# Changes to a minibinder against a DUF1292 protein

The target is a DUF1292 domain-containing protein from Bacillota.

Target sequence: MDKIKFTFEETGENVVFCVLGNTQVNEVAYILVVDENEIEDEDMTAYILKATEADDMDIIYEIVDNDEELSVVVPILEKFLDDFEIEL

Starting binder sequence: RPLRISRGGSNGSSGPPPPDGHRLRADMDSARRILRENGYDPDRMSPLEIQMLAVAIAAAKARAASQ

The two are predicted to dock like this:
């Protein structure tokens, strides 16, 4: 399982996510991620991130919190999961 | 906002506390490592190309491991 480190810009806190799925909707890239420490659990806390900016050096994601956006991307990203469901 | 992923039968429980922010900077060294390990040359790619391909590779590997 590949892991990608992210840093919260507001606090400087680091987190390592496993990426479980990806999609592009209306030219916006979305990824489904889970904390590396939860990947073997029966229940996992997930986030959907969307790529919002690209610097010369870095890519910035935002956590998706909009119900309309989630209703569109969650069904698509659920296809990456075999025996799991994403709960809104 | 945090979402819950569950193996059938679970019915929406509160997850762990949310992170203290909503904007995340992706570590490009992680992405470059993923690409090199999979036979790509990130030195010929833009940061966006590097990140997007690394994410696609990671998602594909996670999918394969779950089968």

Every structure and every effect on binding described here comes from computation, not from experiment.

1. With the starting binder as the template, what does R1E + A58V do? The binder's loop residue Arg1 forms a salt bridge with target Asp67, bonds to the Val64 backbone and touches Leu70; its Ala58, in helix 2, meets target Val19. Predicted affinity falls. Glu1 loses those contacts and only grazes target Asp65, while Val58 adds target Asp2. An acid probably suits this acidic patch poorly, though either change could be responsible.

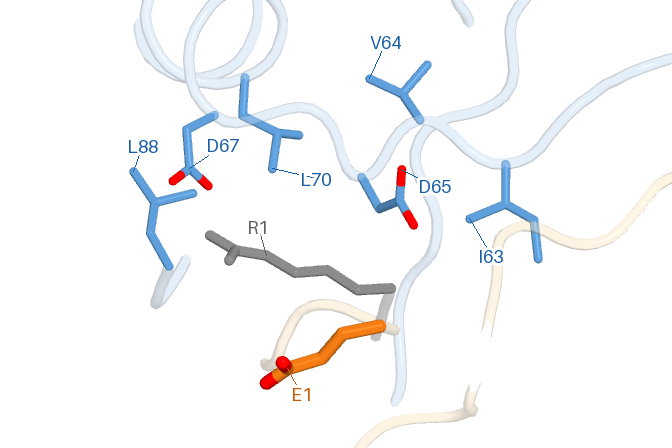
R1E near target Val64, Asp65, Asp67 and Leu70, with the old side chain gray, the new one orange and target residues blue. Dashes in these pictures mark polar contacts in a single prediction; only those that persist from model to model count as bonds in the text.

2. How does H22G + S30L fare? The binder's loop residue His22 hydrogen-bonds to target Glu10 and Ile63; its Ser30, in helix 1, touches target Ile4 and bonds to the Lys5 backbone. This variant is predicted to bind more weakly. Gly22 keeps only the backbone bond to target Ile63, and Leu30 lies against target Ile4 and Lys5 without bonding. Lost hydrogen bonds at either site may explain the result.

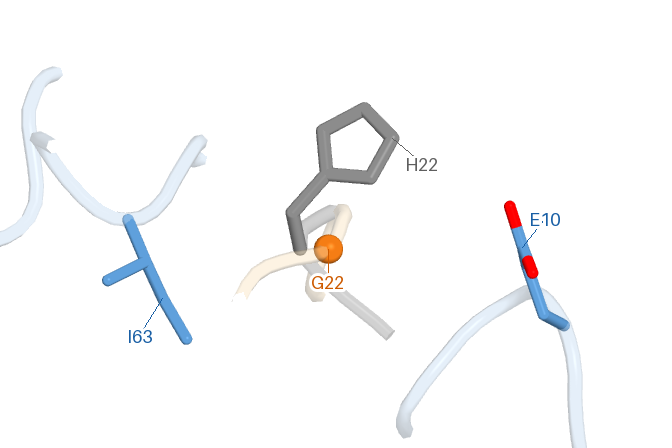
H22G beside target Glu10 and Ile63.

3. What follows from R23K + A26G in strand 2? Binder Arg23 forms salt bridges with target Glu9, Glu53 and Glu62, and binder Ala26 rests against target Phe6 and Tyr61. Predicted affinity is about the same, and the template stays. Lys23 still pairs with target Glu53 and Glu62, while Gly26 loses the aromatic contacts. Both keep their backbone pairing with the target, which may be what matters most.

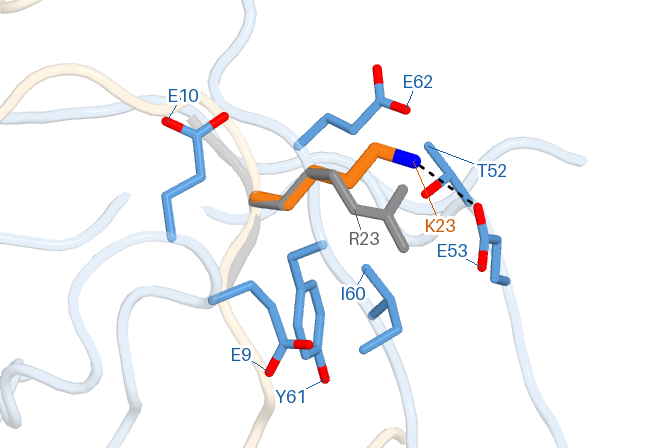
R23K among target Glu9, Glu53, Ile60 and Glu62.

4. Does P2A + A56S shift the prediction? The binder's loop residue Pro2 touches target Tyr47, and its Ala56, in helix 2, just reaches target Asn22. The calculation finds little difference, so neither change is kept. Ala2 and Ser56 make the same contacts as their predecessors, suggesting that both sites tolerate another small residue.

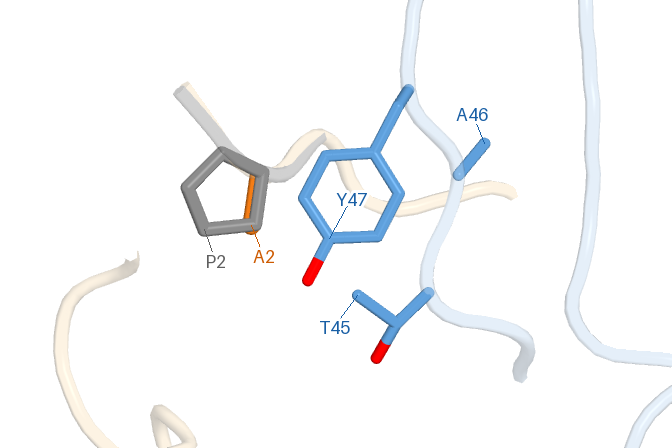
P2A next to target Thr45, Ala46 and Tyr47.

5. What happens with S13R + D20P in the binder's long loop? Ser13 has no lasting target contact, and Asp20 only brushes target Glu10 and Thr11. Predicted affinity rises, and this variant becomes the template. Arg13 forms a salt bridge with target Asp43, and Pro20 settles against target Phe8 and Glu13. Adding a positive charge and removing a negative one plausibly suits this acidic target, but the variant does not separate their contributions.

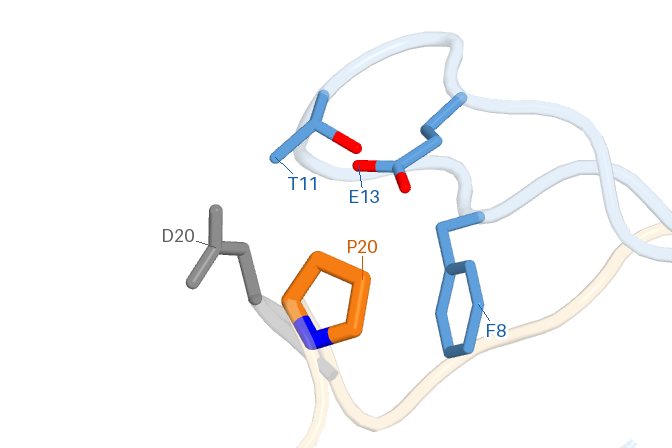
D20P near target Phe8, Thr11 and Glu13.

6. How does E37Q + S66T compare with the template? Binder Glu37, in helix 1, sits near the similarly charged target Asp2, and Ser66, in the binder's tail, hydrogen-bonds to target Asp82. Predicted affinity holds steady, and the template is retained. Both new residues only skim those partners. Relief of repulsion might offset the lost bond, or neither contact may matter much.

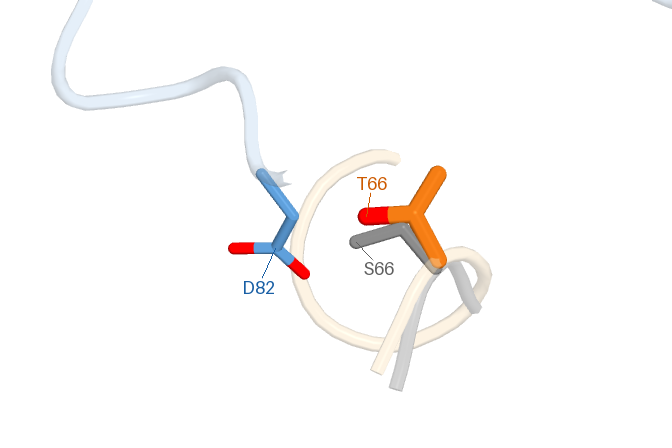
S66T beside target Asp82.

7. What is the effect of V55A + A58V in helix 2? Binder Val55 nestles against target Val19 and Ile31, and binder Ala58 shares the Val19 contact. The predicted loss is large. Ala55 hardly reaches its partners, while Val58 spreads to target Asp2 and Ile4, and binder Asp27 loses its backbone bond to target Lys5. Removing bulk at one site and adding it a turn away may disturb how the binder sits.

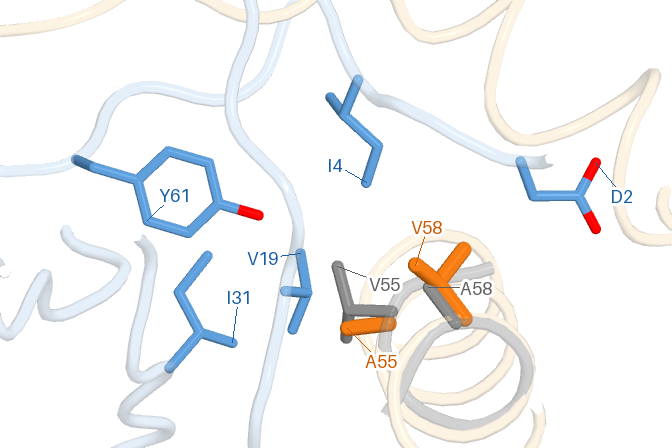
V55A + A58V with target Asp2, Ile4, Val19 and Ile31.

8. What about L24Y + A26F in strand 2? Binder Leu24 sits among target Phe6, Phe8, Phe17, Leu49 and Ile63, and binder Ala26 meets target Phe6 and Tyr61. Predicted affinity is far lower. Tyr24 now reaches target Val15, and Phe26 target Ile4, but binder His22 and Arg23 lose backbone hydrogen bonds to target Glu10. The rings together probably crowd a hydrophobic surface that smaller residues already fit.

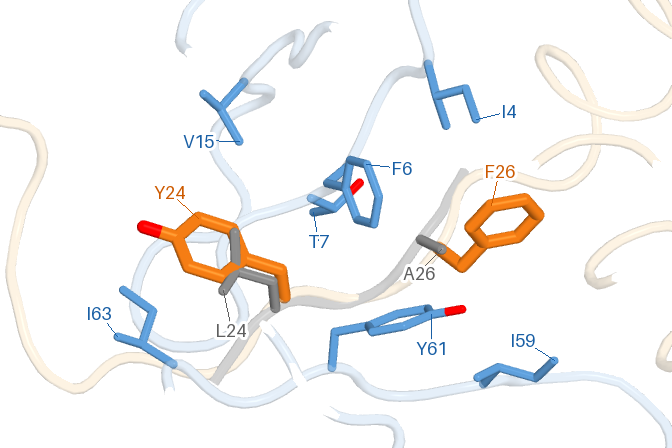
L24Y + A26F among target Ile4, Phe6, Val15, Tyr61 and Ile63.

9. Where does Q51M + A56S lead? In the binder's helix 2, Gln51 touches target Ile59 and Tyr61 and hydrogen-bonds to the latter, while Ala56 grazes target Asn22. The variant is predicted to bind more tightly and becomes the template. Met51 lies against target Tyr61 without the bond, and Ser56 remains marginal. Since A56S made little difference in variant 4, methionine is the likelier cause, perhaps because a nonpolar chain suits this aromatic neighborhood.

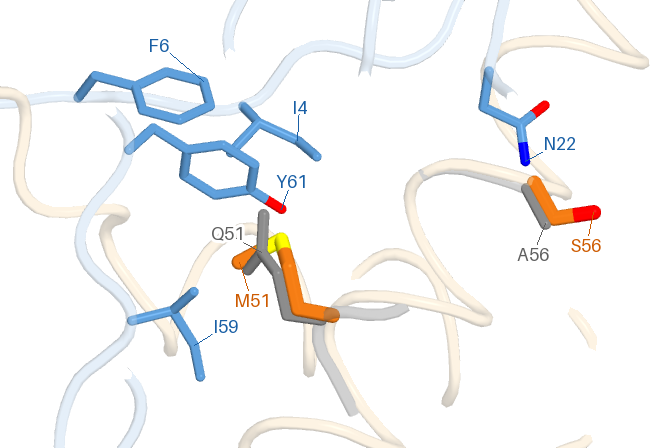
Q51M + A56S with target Phe6, Asn22, Ile59 and Tyr61.

10. How does the calculation treat H22K + A58V? Binder His22 hydrogen-bonds to target Glu10 through both side chain and backbone, and binder Ala58 touches target Val19. The pair is disfavored by the calculation. Lys22 keeps only the backbone bonds. Val58 reaches target Asp2, against which binder Lys61 no longer rests. Either the missing bond or the extra bulk could account for the result.

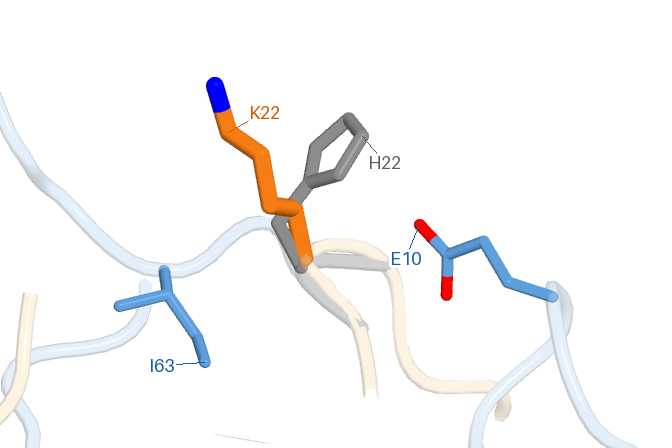
H22K near target Glu10 and Ile63.

11. And what of P17K + H22K? The binder's loop residue Pro17 has no stable partner, while its His22 bonds to target Glu10 and Ile63. Predicted affinity is essentially unchanged, and the template stands. Lys17 just reaches target Tyr47, and Lys22 again lacks the side-chain bond to target Glu10. That bond therefore looks dispensable, which points to A58V as the probable liability in variant 10.

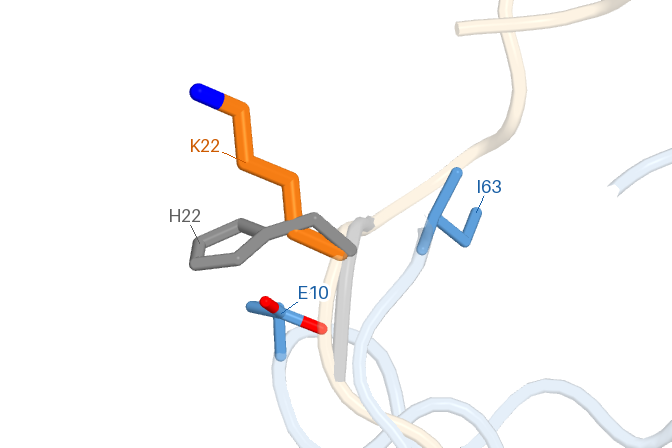
H22K alongside target Glu10 and Ile63.

12. What does R7V + G21N bring? Binder Arg7, in strand 1, leans on target Phe84, and the binder's loop residue Gly21 lightly meets target Phe8, Glu10 and Ile63. The result is a predicted loss. Val7 instead brushes target Ala46, Ile86 and Glu87, and Asn21 grazes target Glu10. Binder Arg1, Ile5 and Ser6 also lose contacts, suggesting that strand 1 has shifted, though either change might be the trigger.

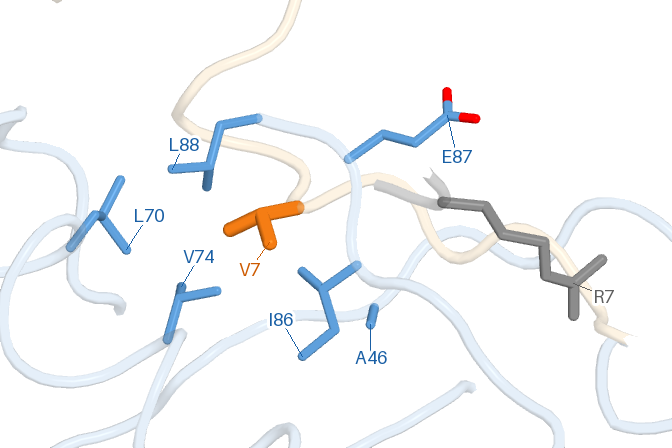
R7V, with the old binder laid onto the new pose, near target Ala46, Ile86 and Glu87.

13. How does S10D + R63M turn out? The binder's loop residue Ser10 makes a backbone hydrogen bond with target Glu87; its Arg63, in helix 2, touches target Phe80 and pairs with Asp82. There is no clear predicted gain or loss, so the template stays. Asp10 sits near the like charge of target Glu87, and Met63 keeps only target Phe80. The contacts do not explain why these poorer charge pairings are tolerated.

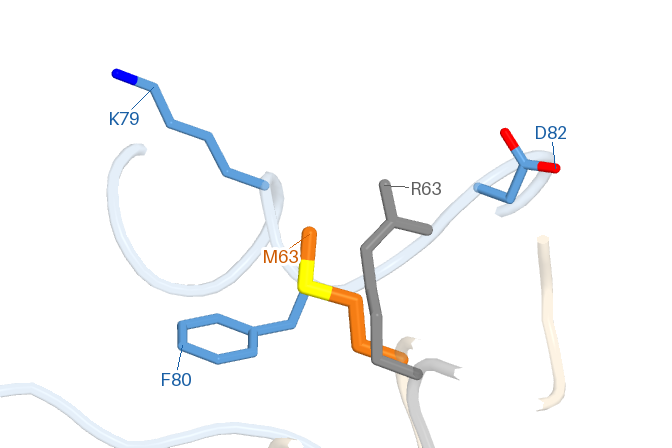
R63M beside target Lys79, Phe80 and Asp82.

14. What comes of H22K + L24P? Binder His22 bonds to target Glu10, and binder Leu24 lies among target Phe6, Phe8, Phe17 and Ile63. Predicted affinity drops. Pro24 keeps the backbone bond to target Tyr61 and gains Leu49 but loses Phe17 and Ile63, while binder Arg23 loses salt bridges to target Glu9 and Glu62. As H22K was tolerated in variant 11, proline is the likely cause, since its ring constrains a strand's backbone.

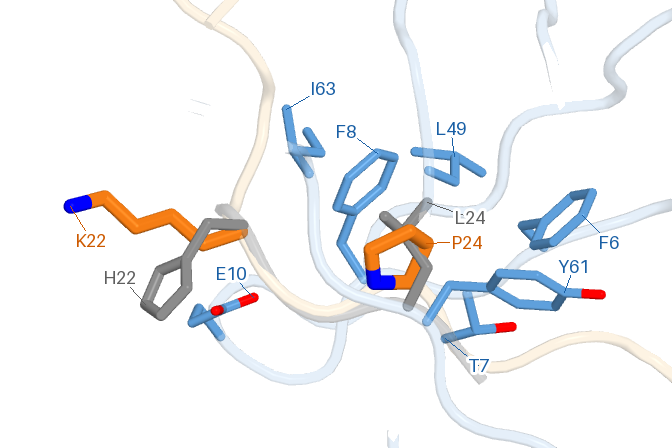
H22K + L24P with target Phe6, Phe8, Glu10, Leu49 and Tyr61.

15. What does I5L + P20D do? Binder Ile5, in strand 1, contacts target Leu32, Met44, Ala46, Leu81 and Phe84, and binder Pro20 touches target Phe8 and Glu13. Predicted affinity stays level, and neither change is kept. Leu5 trades target Leu32 for Ile86, while Asp20 only skims target Glu10 and Thr11. Restoring aspartate with so little effect hints that Arg13 mattered more in variant 5, unless Leu5 is compensating here.

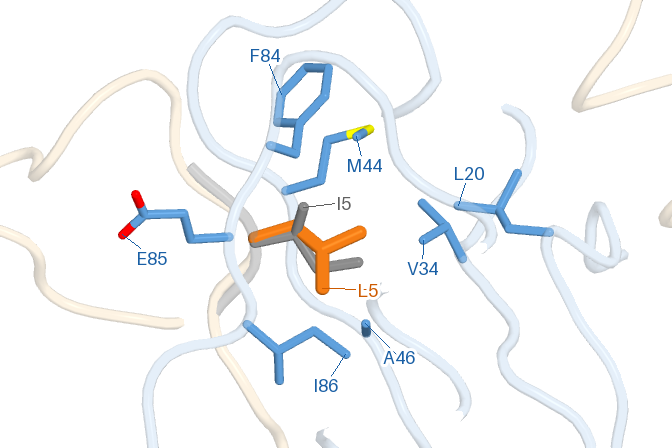
I5L among target Met44, Ala46, Phe84 and Ile86.

16. How does I5L + S30N fare? Binder Ile5 occupies the hydrophobic patch around target Met44 and Phe84, and binder Ser30 touches target Ile4 and bonds to the Lys5 backbone. The variant is predicted to bind about as tightly as the template, which remains. Leu5 again occupies the patch, and Asn30 bonds to the backbone of target Lys3 and Lys5. Unlike leucine in variant 2, asparagine preserves hydrogen bonding here, which may explain the tolerance.

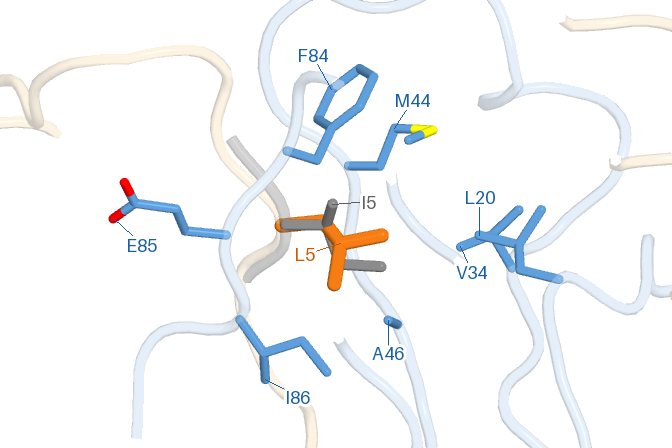
I5L near target Val34, Met44, Phe84 and Ile86.

17. What happens with L3K + A58G? Binder Leu3, in strand 1, lies against target Ile48 and Ile86, and binder Ala58 against target Val19. Predicted affinity is lower. Lys3 leaves those isoleucines for target Leu70, Leu88 and a salt bridge with Asp65, while Gly58 scarcely meets target Val19. Binder Arg1 also loses its backbone bond to target Val64. The new charge pair apparently cannot make up for the disturbed packing at one or both sites.

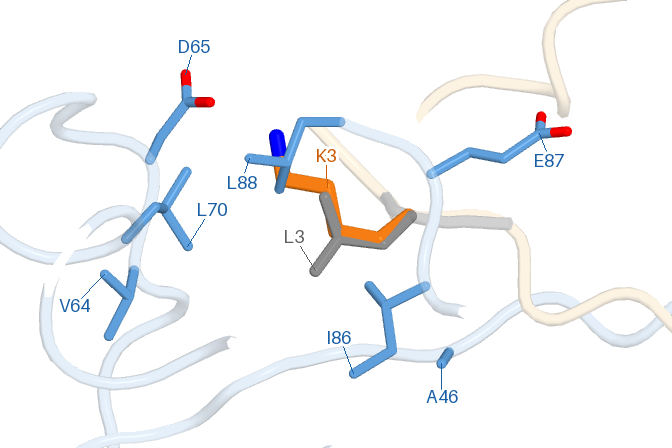
L3K with target Asp65, Leu70, Ile86 and Leu88.

18. How does I5L + S6R compare? In the binder's strand 1, Ile5 sits in its hydrophobic patch, and Ser6 hydrogen-bonds to target Glu87 and the Glu85 backbone. Predicted affinity is much the same, leaving the template in place. Leu5 keeps target Met44, Leu81 and Phe84, and Arg6 adds salt bridges with target Asp43 and Glu87. These may do little more than repay the cost of displacing water from the charges.

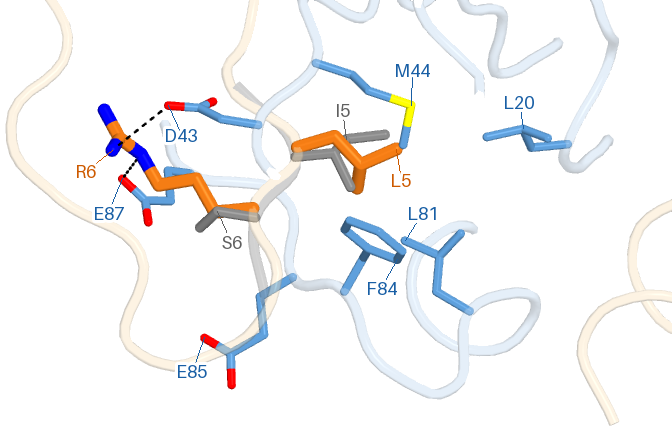
I5L + S6R with target Asp43, Met44, Phe84 and Glu87.

The best design overall is variant 9, which carries S13R + D20P + Q51M + A56S and is predicted to bind far more tightly than the starting binder, with a confidently modelled interface.

Final binder sequence: RPLRISRGGSNGRSGPPPPPGHRLRADMDSARRILRENGYDPDRMSPLEIMMLAVSIAAAKARAASQ

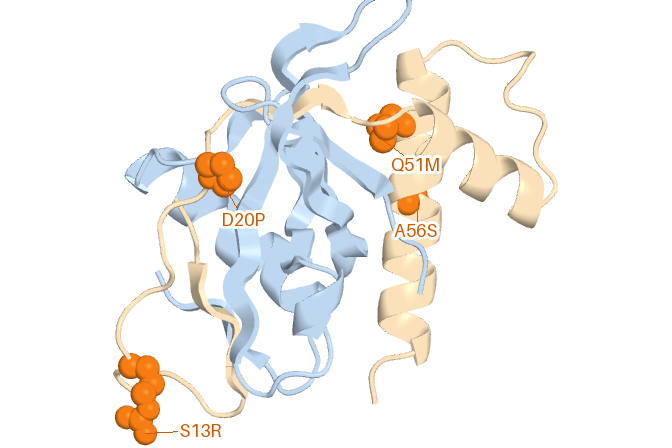
The whole final complex, with the target pale blue, the binder pale orange and side chains that differ from the start as orange spheres.

The predictions favor a binder that pairs two strands with the target's backbone and covers the neighboring hydrophobic patches with side chains of fitting size. On binder strand 1, that means leucine at position 3 and isoleucine or leucine at 5. On strand 2, it means leucine at 24 and a small residue at 26. Helix 2 does best with Met51 against target Tyr61, and with Val55 and Ala58 against target Val19.

Around this core, the favored designs offer positive charges to the target's acids, with arginine at binder positions 1, 13 and 25 and arginine or lysine at 23, and they keep a hydrogen-bonding side chain at 30. Not every salt bridge counts: those at binder positions 6 and 63 appear optional.

Because changes came in pairs, the role of any one is an inference. With that caution, the predictions argue against an acid at binder position 1, lysine at 3, proline at 24, aromatic rings at 24 and 26 together, and the pairs H22G + S30L, R7V + G21N and V55A + A58V. They also favor leaving binder Ala58 alone, since every variant that enlarged or shrank it has lower predicted affinity.